Tuning a helical minibinder against ANKRD22

The target is human ankyrin repeat domain-containing protein 22 (ANKRD22). The site is a mostly helical surface with an aromatic patch, a cluster of arginines, and an aspartate flanked by nonpolar residues.

Target sequence: MGILYSEPICQAAYQNDFGQVWRWVKEDSSYANVQDGFNGDTPLICACRRGHVRIVSFLLRRNANVNLKNQKERTCLHYAVKKKFTFIDYLLIILLMPVLLIGYFLMVSKTKQNEALVRMLLDAGVEVNATDCYGCTALHYACEMKNQSLIPLLLEARADPTIKNKHGESSLDIARRLKFSQIELMLRKAL

The binder has 72 residues and meets the site with three helices. Starting sequence: GQFLRAARRRVGLAGGSKEDKIKVLKEVFKEQKKAYKQEIKADAKDDEIVQDLKAELKEMKADYKAYMKELQ

Modelled complex:
């Protein structure tokens, strides 16, 4: 189940097929920046949608442009921040929580993977305040999703919590509306 | 490359002292070296990928030495 891509490298990046991504880029390095015909995703965006950290790392090492936008005007950072645990992830965490804290360690591991992904993109020079077609930055989505682990990383990179989206709300306004007091405090301290 | 972009960004965020910048550069290098070693181990049966990763690691080590010299 998932997104169907017209470009083979985008499909390979989405499906976590590192060998195929490696082969396409080795054959012609320009494939690292190809935009899919169906939705405008780059291979980097495809990998970020699914959190395939190894493919993201490889594409960044091959100078993939982190700031290319798809048809929704989203960069890879928007998708890296929007990524949710899969149904299978939730199932494993819940079922294994009472088993020697394995569920807790799985949750921590997935959270650390998400942080590593976002840090790699920030280190590569992604525009942290880029807005999508709704006027939303990555920080807007981090606040909406109550993602307390990613917000400090975005703020460290100078994410601006006062940018208003097309509904007139800033990231700070979202934190207030949803009554996420810890997130609101983090955002206010960054001002 | 990517190592230098990451290193320059994080060193630029580190603040004023030369010692702080050197500490940050060492941290970035250690992180990326560990990542390369993990990938080489994961791909041990594919000689072409391993050779590519080892060449990238060698280039990264050279970049690290050059940037460390620049900071001193």
């Amino acid at each position: 189940m998932g997104i169907l891509y017209s470009e083979p490298i985008c499909q390979a990046a989405y499906q976590n097929d590192f060998g195929q991504v490696w082969r396409w880029v080795k054959e012609d390095s320009s494939y690292a920046n190809v935009q899919d015909g169906f939705n405008g995703d780059t291979p980097l965006i495809c990998a970020c949608r699914r959190g395939h950290v190894r493919i993201v790392s490889f594409l960044l090492r091959r100078n993939a442009n982190v700031n290319l936008k798809n048809q929704k005007e989203r960069t890879c950072l928007h998708y890296a921040v929007k990524k949710k645990f899969t149904f299978i992830d939730y199932l494993l965490i819940i079922l294994l929580m009472p088993v020697l804290l394995i569920g807790y360690f799985l949750m921590v591991s997935k959270t650390k993977q998400n942080e590593a992904l976002v840090r790699m993109l920030l280190d590569a020079g992604v525009e942290v305040n880029a807005t999508d077609c709704y006027g939303c930055t990555a920080l807007h989505y981090a606040c909406e999703m109550k993602n307390q682990s990613l917000i400090p990383l975005l703020l460290e990179a100078r994410a601006d919590p006062t940018i208003k989206n097309k509904h007139g709300e800033s990231s700070l306004d979202i934190a207030r509306r949803l009554k996420f007091s810890q997130i609101e405090l983090m955002l206010r301290k960054a001002l | 490359g990517q190592f230098l972009r990451a290193a320059r960004r994080r060193v630029g965020l580190a603040g004023g002292s030369k010692e702080d910048k050197i500490k940050v550069l060492k941290e970035v290098f250690k992180e990326q070296k560990k990542a390369y070693k993990q990938e080489i181990k994961a791909d041990a049966k594919d000689d072409e990928i391993v050779q590519d990763l080892k060449a990238e690691l060698k280039e990264m080590k050279a970049d690290y030495k050059a940037y460390m010299k620049e900071l001193q």

Every statement about binding here traces back to a prediction, and both structures and outcomes are computed rather than measured. Each variant is built on the baseline, the best design so far, and its substitutions carry forward only if it improves on that baseline. Residues belong to the binder unless marked as the target's.

1. What do R5→K and E39→A do together? R5, on helix 1, hydrogen-bonds to target N63 and the target L60 backbone, while E39, on helix 2, forms a salt bridge with target R61. Result: The pair is predicted to weaken binding. The binder cannot be placed reliably, so no contacts explain the loss.

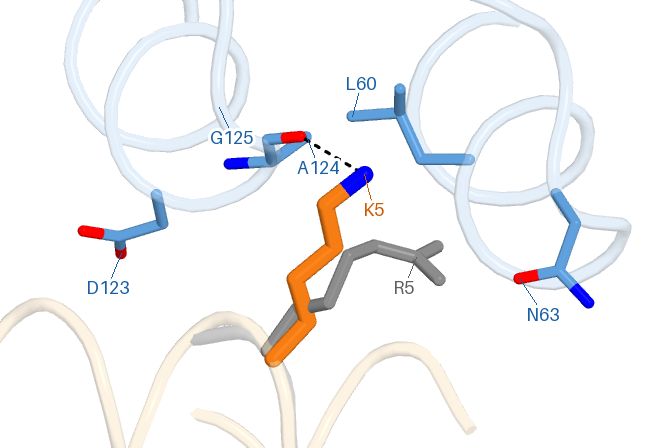
R5→K near target L60, N63 and D123, with the old side chain in gray, the new one in orange and target residues in blue. Only one of the repeated predictions is pictured each time, with dashes for its possible hydrogen bonds; the text counts only contacts that most of the models share.

2. What about D43→S, on helix 2? D43 forms a salt bridge with target R54. Result: This is predicted to strengthen binding and becomes the baseline. S43 hydrogen-bonds to target R54, although Q2 and E39 leave target R61 and I49 leaves target F18. A small hydroxyl may satisfy the arginine at a lower cost in shed water than a carboxylate.

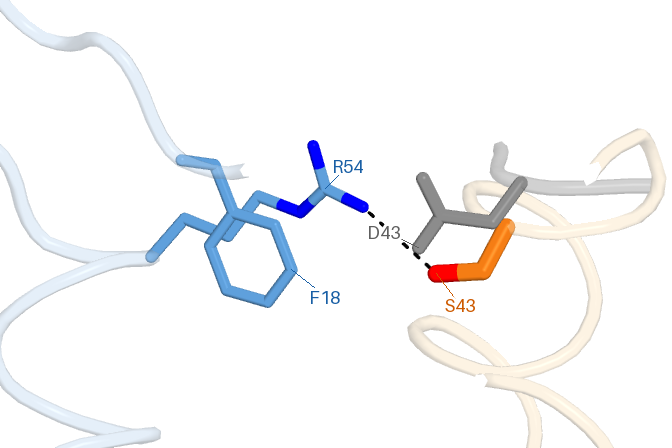
D43→S with target F18 and R54.

3. How does Q2→H fare? Q2, early in helix 1, rests against target L60 and A124. Result: Predicted binding is essentially unchanged, and the baseline stays. H2 lies against target L60 and R61, while R5 loses its backbone hydrogen bond, apparently an even trade.

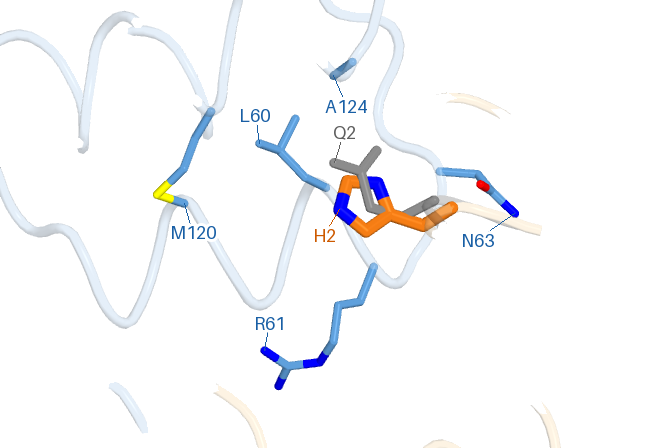
Q2→H with target L60, R61 and A124.

4. What happens with R9→Y, on helix 1? R9 lies against target L122 and D123, hydrogen-bonding to the backbone of the former and pairing with the charge of the latter. Result: The substitution is computed to be slightly unfavorable. Y9 keeps the packing but neither polar interaction, which may explain the small cost.

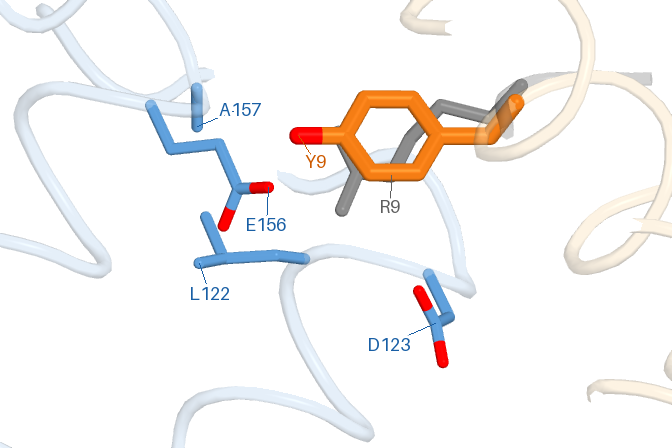
R9→Y with target L122, D123 and E156.

5. What follows from G1→S, Q2→H, D47→Q and E56→D? The terminal G1 grazes target N63, and Q2 touches target L60 and A124. On helix 3, D47 has no lasting partner, and E56 pairs with target R61 and R62. Result: The set is predicted to boost binding, and all four enter the baseline. H2 meets target L60 and R61, D56 pairs only with target R62, and S1 and Q47 make no stable contact. I49 regains target F18 and D52 engages target W22, so helix 3 may sit better on the aromatic patch. No single substitution can take the credit.

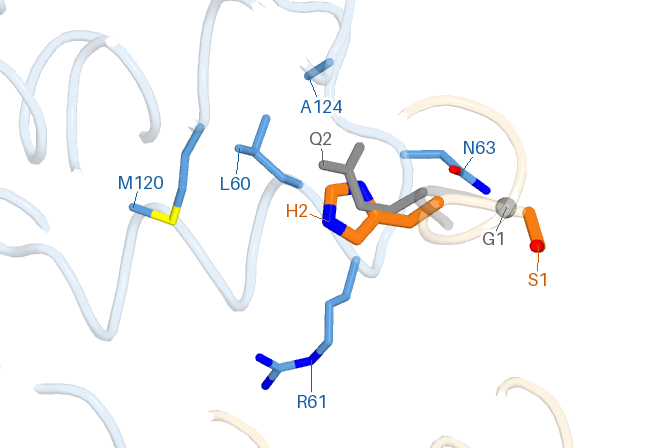
Q2→H and G1→S with target L60, R61 and N63.

6. How do H2→E, A42→D, E48→S and D52→L combine? H2 touches target L60 and R61, and A42, on helix 2, grazes target R54. On helix 3, E48 and D52 lie against target W22; D52 also hydrogen-bonds to it and pairs with target K26 and R62. Result: Binding is predicted to weaken sharply. No dependable binding arrangement emerges, though leucine's inability to make the polar contacts of D52 is a possible cause.

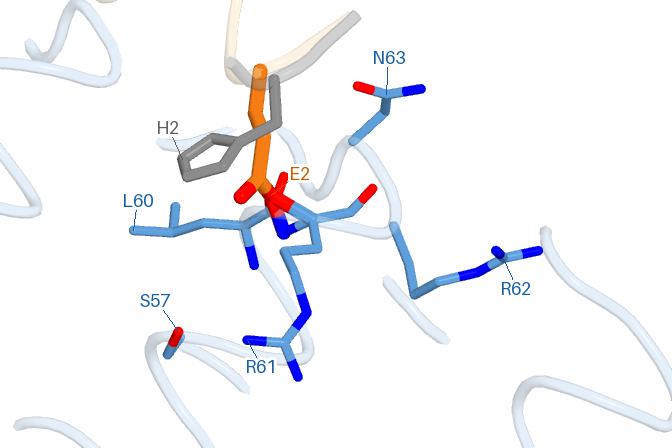
H2→E with target L60, R61 and R62.

7. What does A6→R do? A6, on helix 1, sits against target D123. Result: It is predicted to diminish binding. R6 forms a salt bridge with that aspartate, but R9 loses its hold on target L122. Crowding by the longer side chain may outweigh the matched charges.

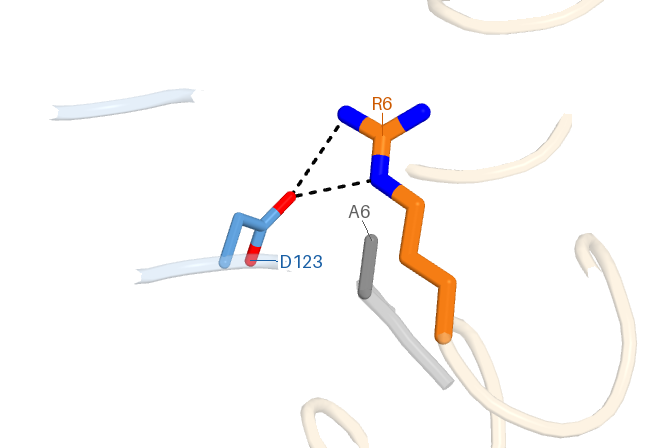
A6→R with target D123.

8. What about H2→M, R9→Y, E48→D and I49→M? H2 touches target L60 and R61, and R9 holds target L122 and D123. E48 and its helix 3 neighbor I49 meet target W22, with I49 also reaching target F18. Result: The variant is computed to be unfavorable. Each replacement keeps its packing partners, but Y9 lacks the arginine's polar bonds and D52 leaves target W22 and R62. Those losses are plausible causes.

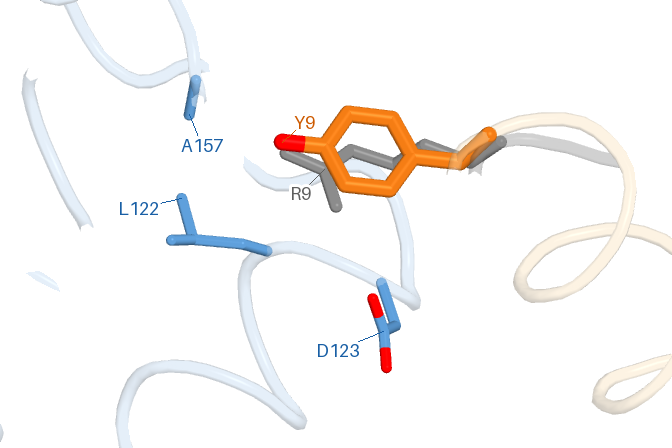
R9→Y with target L122, D123 and A157.

9. What comes of H2→M, S43→N, I49→K and D56→E? On the target, H2 contacts L60 and R61, S43 contacts R54, I49 contacts F18 and W22, and D56 contacts R62. Result: The combination is predicted to diminish binding greatly. Its placement is too uncertain to read contacts from, though a charged lysine may be a poor match for the aromatic patch.

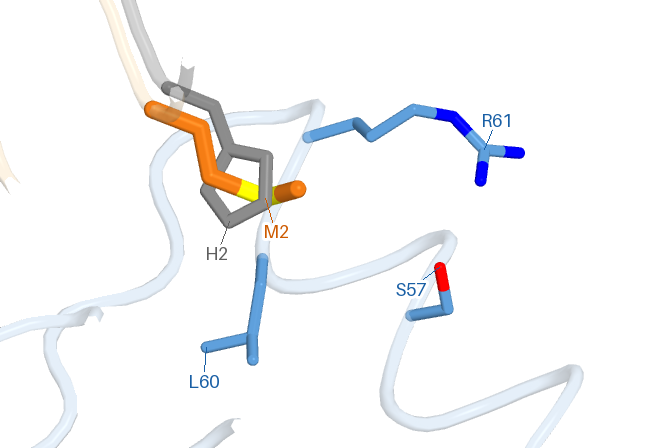
H2→M with target S57, L60 and R61.

10. How do H2→Q, R5→N, R9→H and D56→E fare? H2 touches target L60 and R61, R5 meets target N63 and A124, R9 holds target L122 and D123, and D56 pairs with target R62. Result: They are computed to be strongly unfavorable. Q2 keeps the packing and E56 adds a salt bridge to target R61, but N5 only grazes target D123, H9 packs without polar bonds, and I49 leaves target F18. Looser anchoring at both ends of the site may be responsible.

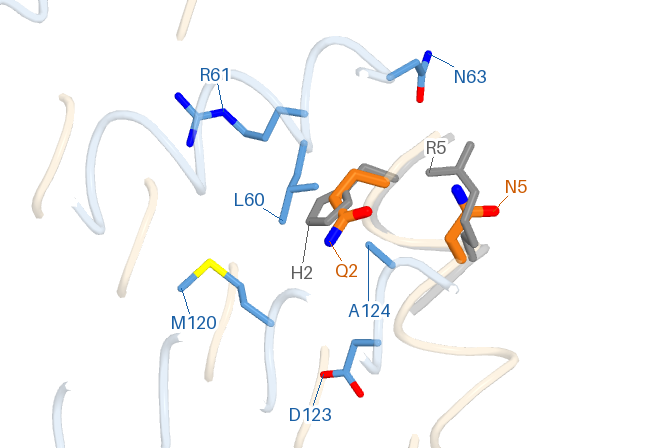
H2→Q and R5→N with target L60, R61, N63 and D123.

11. What happens with A6→Y? The alanine's methyl group rests on target D123. Result: Binding is predicted to weaken greatly. Y6 touches and hydrogen-bonds to the aspartate, while R9 shifts from target L122 to the backbone of target D123 and A124. As with arginine, the likely problem is bulk where helix 1 runs close to the target.

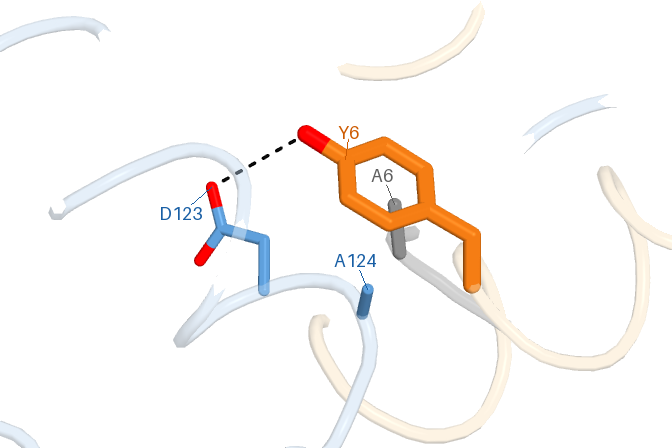
A6→Y with target D123 and A124.

12. What do R5→N, Y36→L, I49→M and D56→E do? R5 meets target N63 and A124, and Y36, on helix 2, leans on target R61. I49 covers target F18 and W22, and D56 pairs with target R62. Result: Predicted binding holds about level, so the baseline stays. L36 and M49 preserve the packing, N5 loses target N63, E56 adds target R61, and R9 moves its hydrogen bond to the target D123 backbone. Gains may offset losses. Variant 10 shares R5→N and D56→E, which tentatively points its drop toward H2→Q or R9→H.

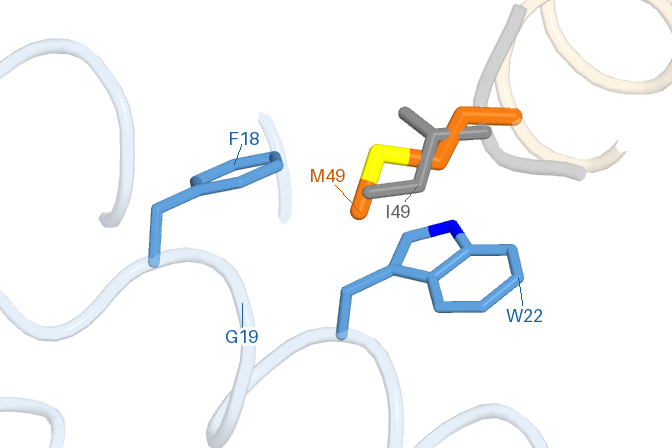
I49→M with target F18, G19 and W22.

13. What about R9→W, E39→W, E48→M and D52→M? R9 holds target L122 and D123, and E39 now pairs with target R54. E48 and D52 touch target W22, with D52 also bridging to target K26 and R62. Result: The set is computed to be highly unfavorable. There is no trustworthy placement to inspect, but these neutral side chains cannot form salt bridges, which may contribute.

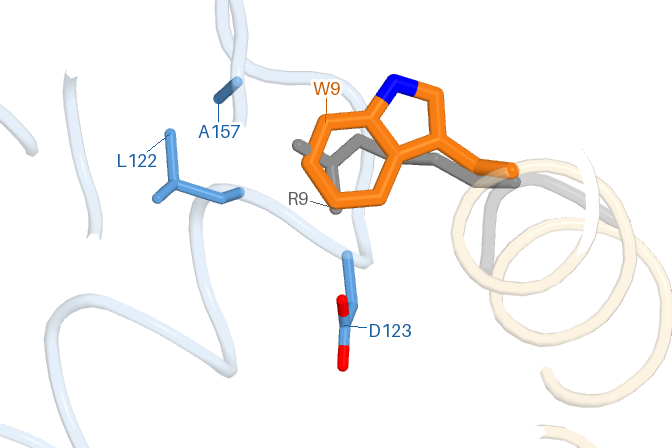
R9→W with target L122, D123 and A157.

14. How does A42→Y fare? A42 only brushes target R54. Result: The computed effect is roughly neutral, and alanine stays. Y42 lies against that arginine, D46 and E48 pair with target R23, and D52 loses target K26. The position seems to have room for a ring without benefiting from it.

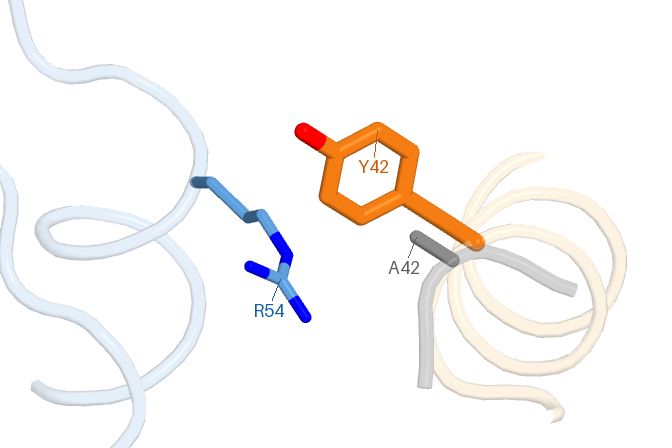
A42→Y with target R54.

15. What follows from H2→M, R9→Y, A42→D and I49→M? H2 touches target L60 and R61, R9 holds target L122 and D123, A42 brushes target R54, and I49 covers the aromatic patch. Result: The variant is predicted to weaken binding. M2, D42 and M49 keep similar contacts, while Y9 lies against target L122 and A157 without polar bonds. D52 leaves target W22 and R62, as in variant 8, suggesting a shared cause.

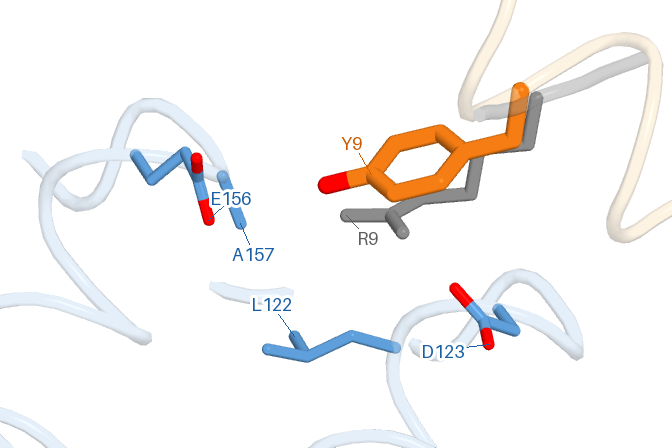
R9→Y with target L122, D123, E156 and A157.

16. How do R5→Y, R9→M, A42→D and D52→V combine? R5 hydrogen-bonds to target N63, R9 to target L122 and D52 to target W22, while A42 brushes target R54. Result: They are predicted to diminish binding substantially. Y5 rests on target A124 and G125, but M9, D42 and V52 hardly reach the target, and I49 leaves target F18. The new packing probably cannot replace the lost polar bonds.

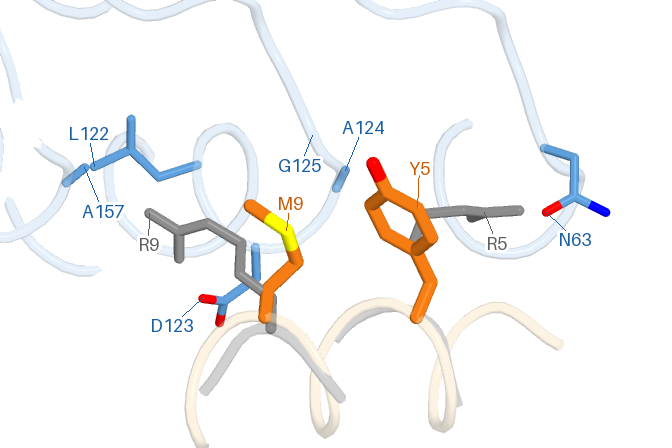
R5→Y and R9→M with target N63, L122, D123, A124 and G125.

17. What do R9→N and D56→L do together? R9 bonds to the target L122 backbone and pairs with target D123, while D56 pairs with target R62. Result: The pair is predicted to strengthen binding slightly and joins the baseline. N9 hydrogen-bonds to the target D123 backbone, L56 just grazes target R61, and D52 loses its packing on target W22 and its bridge to target K26. A backbone hydrogen bond may suffice at position 9, but the contacts do not explain the gain, and neither substitution is tested alone.

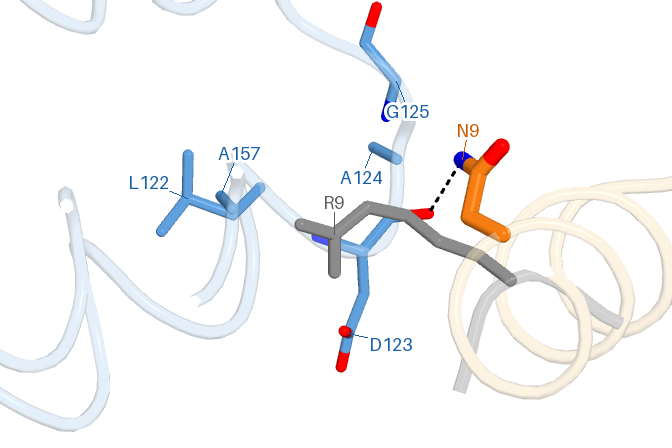
R9→N with target L122, D123 and A124.

Variant 17 is the best design overall, carrying G1→S, Q2→H, R9→N, D43→S, D47→Q and E56→L (by way of aspartate). It is predicted to bind far better than the starting design, with moderate confidence in the modelled interface.

Final sequence: SHFLRAARNRVGLAGGSKEDKIKVLKEVFKEQKKAYKQEIKASAKDQEIVQDLKALLKEMKADYKAYMKELQ

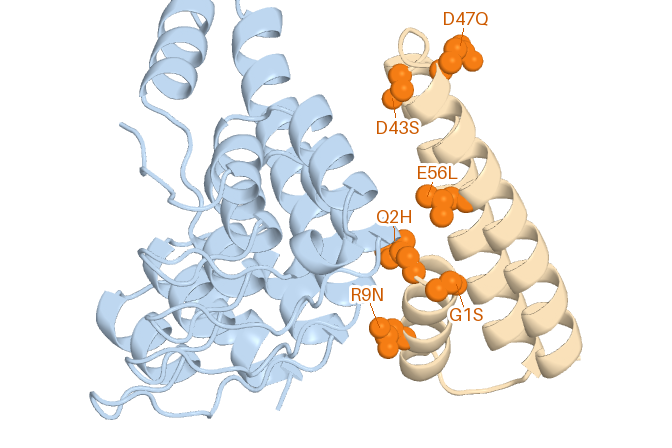
The final complex, with the target in pale blue, the binder in pale orange and side chains that differ from the start as orange spheres.

What does this target want from a binder? On helix 1, the predictions favor a small alanine at position 6 against target D123, surrounded by polar partners: R10 pairs with that aspartate, N9 bonds to its backbone, and R5 reaches target N63. Position 9 appears to need a backbone hydrogen bond more than a charge. Histidine and glutamine serve about equally at position 2, against target L60.

On helix 2, the predictions favor serine over aspartate at position 43, facing target R54 alongside the acidic E39, while Y36 supplies packing against target R61. On helix 3, they favor a hydrophobic residue at 49 over target F18 and W22, with E48 beside it and D52 linking target W22 and R62. A salt bridge from position 56 looks dispensable.

The clearest thing to avoid is bulk at position 6, even when it adds a polar bond. Every variant with a ring at position 9 is also computed to be unfavorable. The predictions likewise argue against a nonpolar residue at 52 or lysine at 49, though that evidence comes only from variants with several substitutions.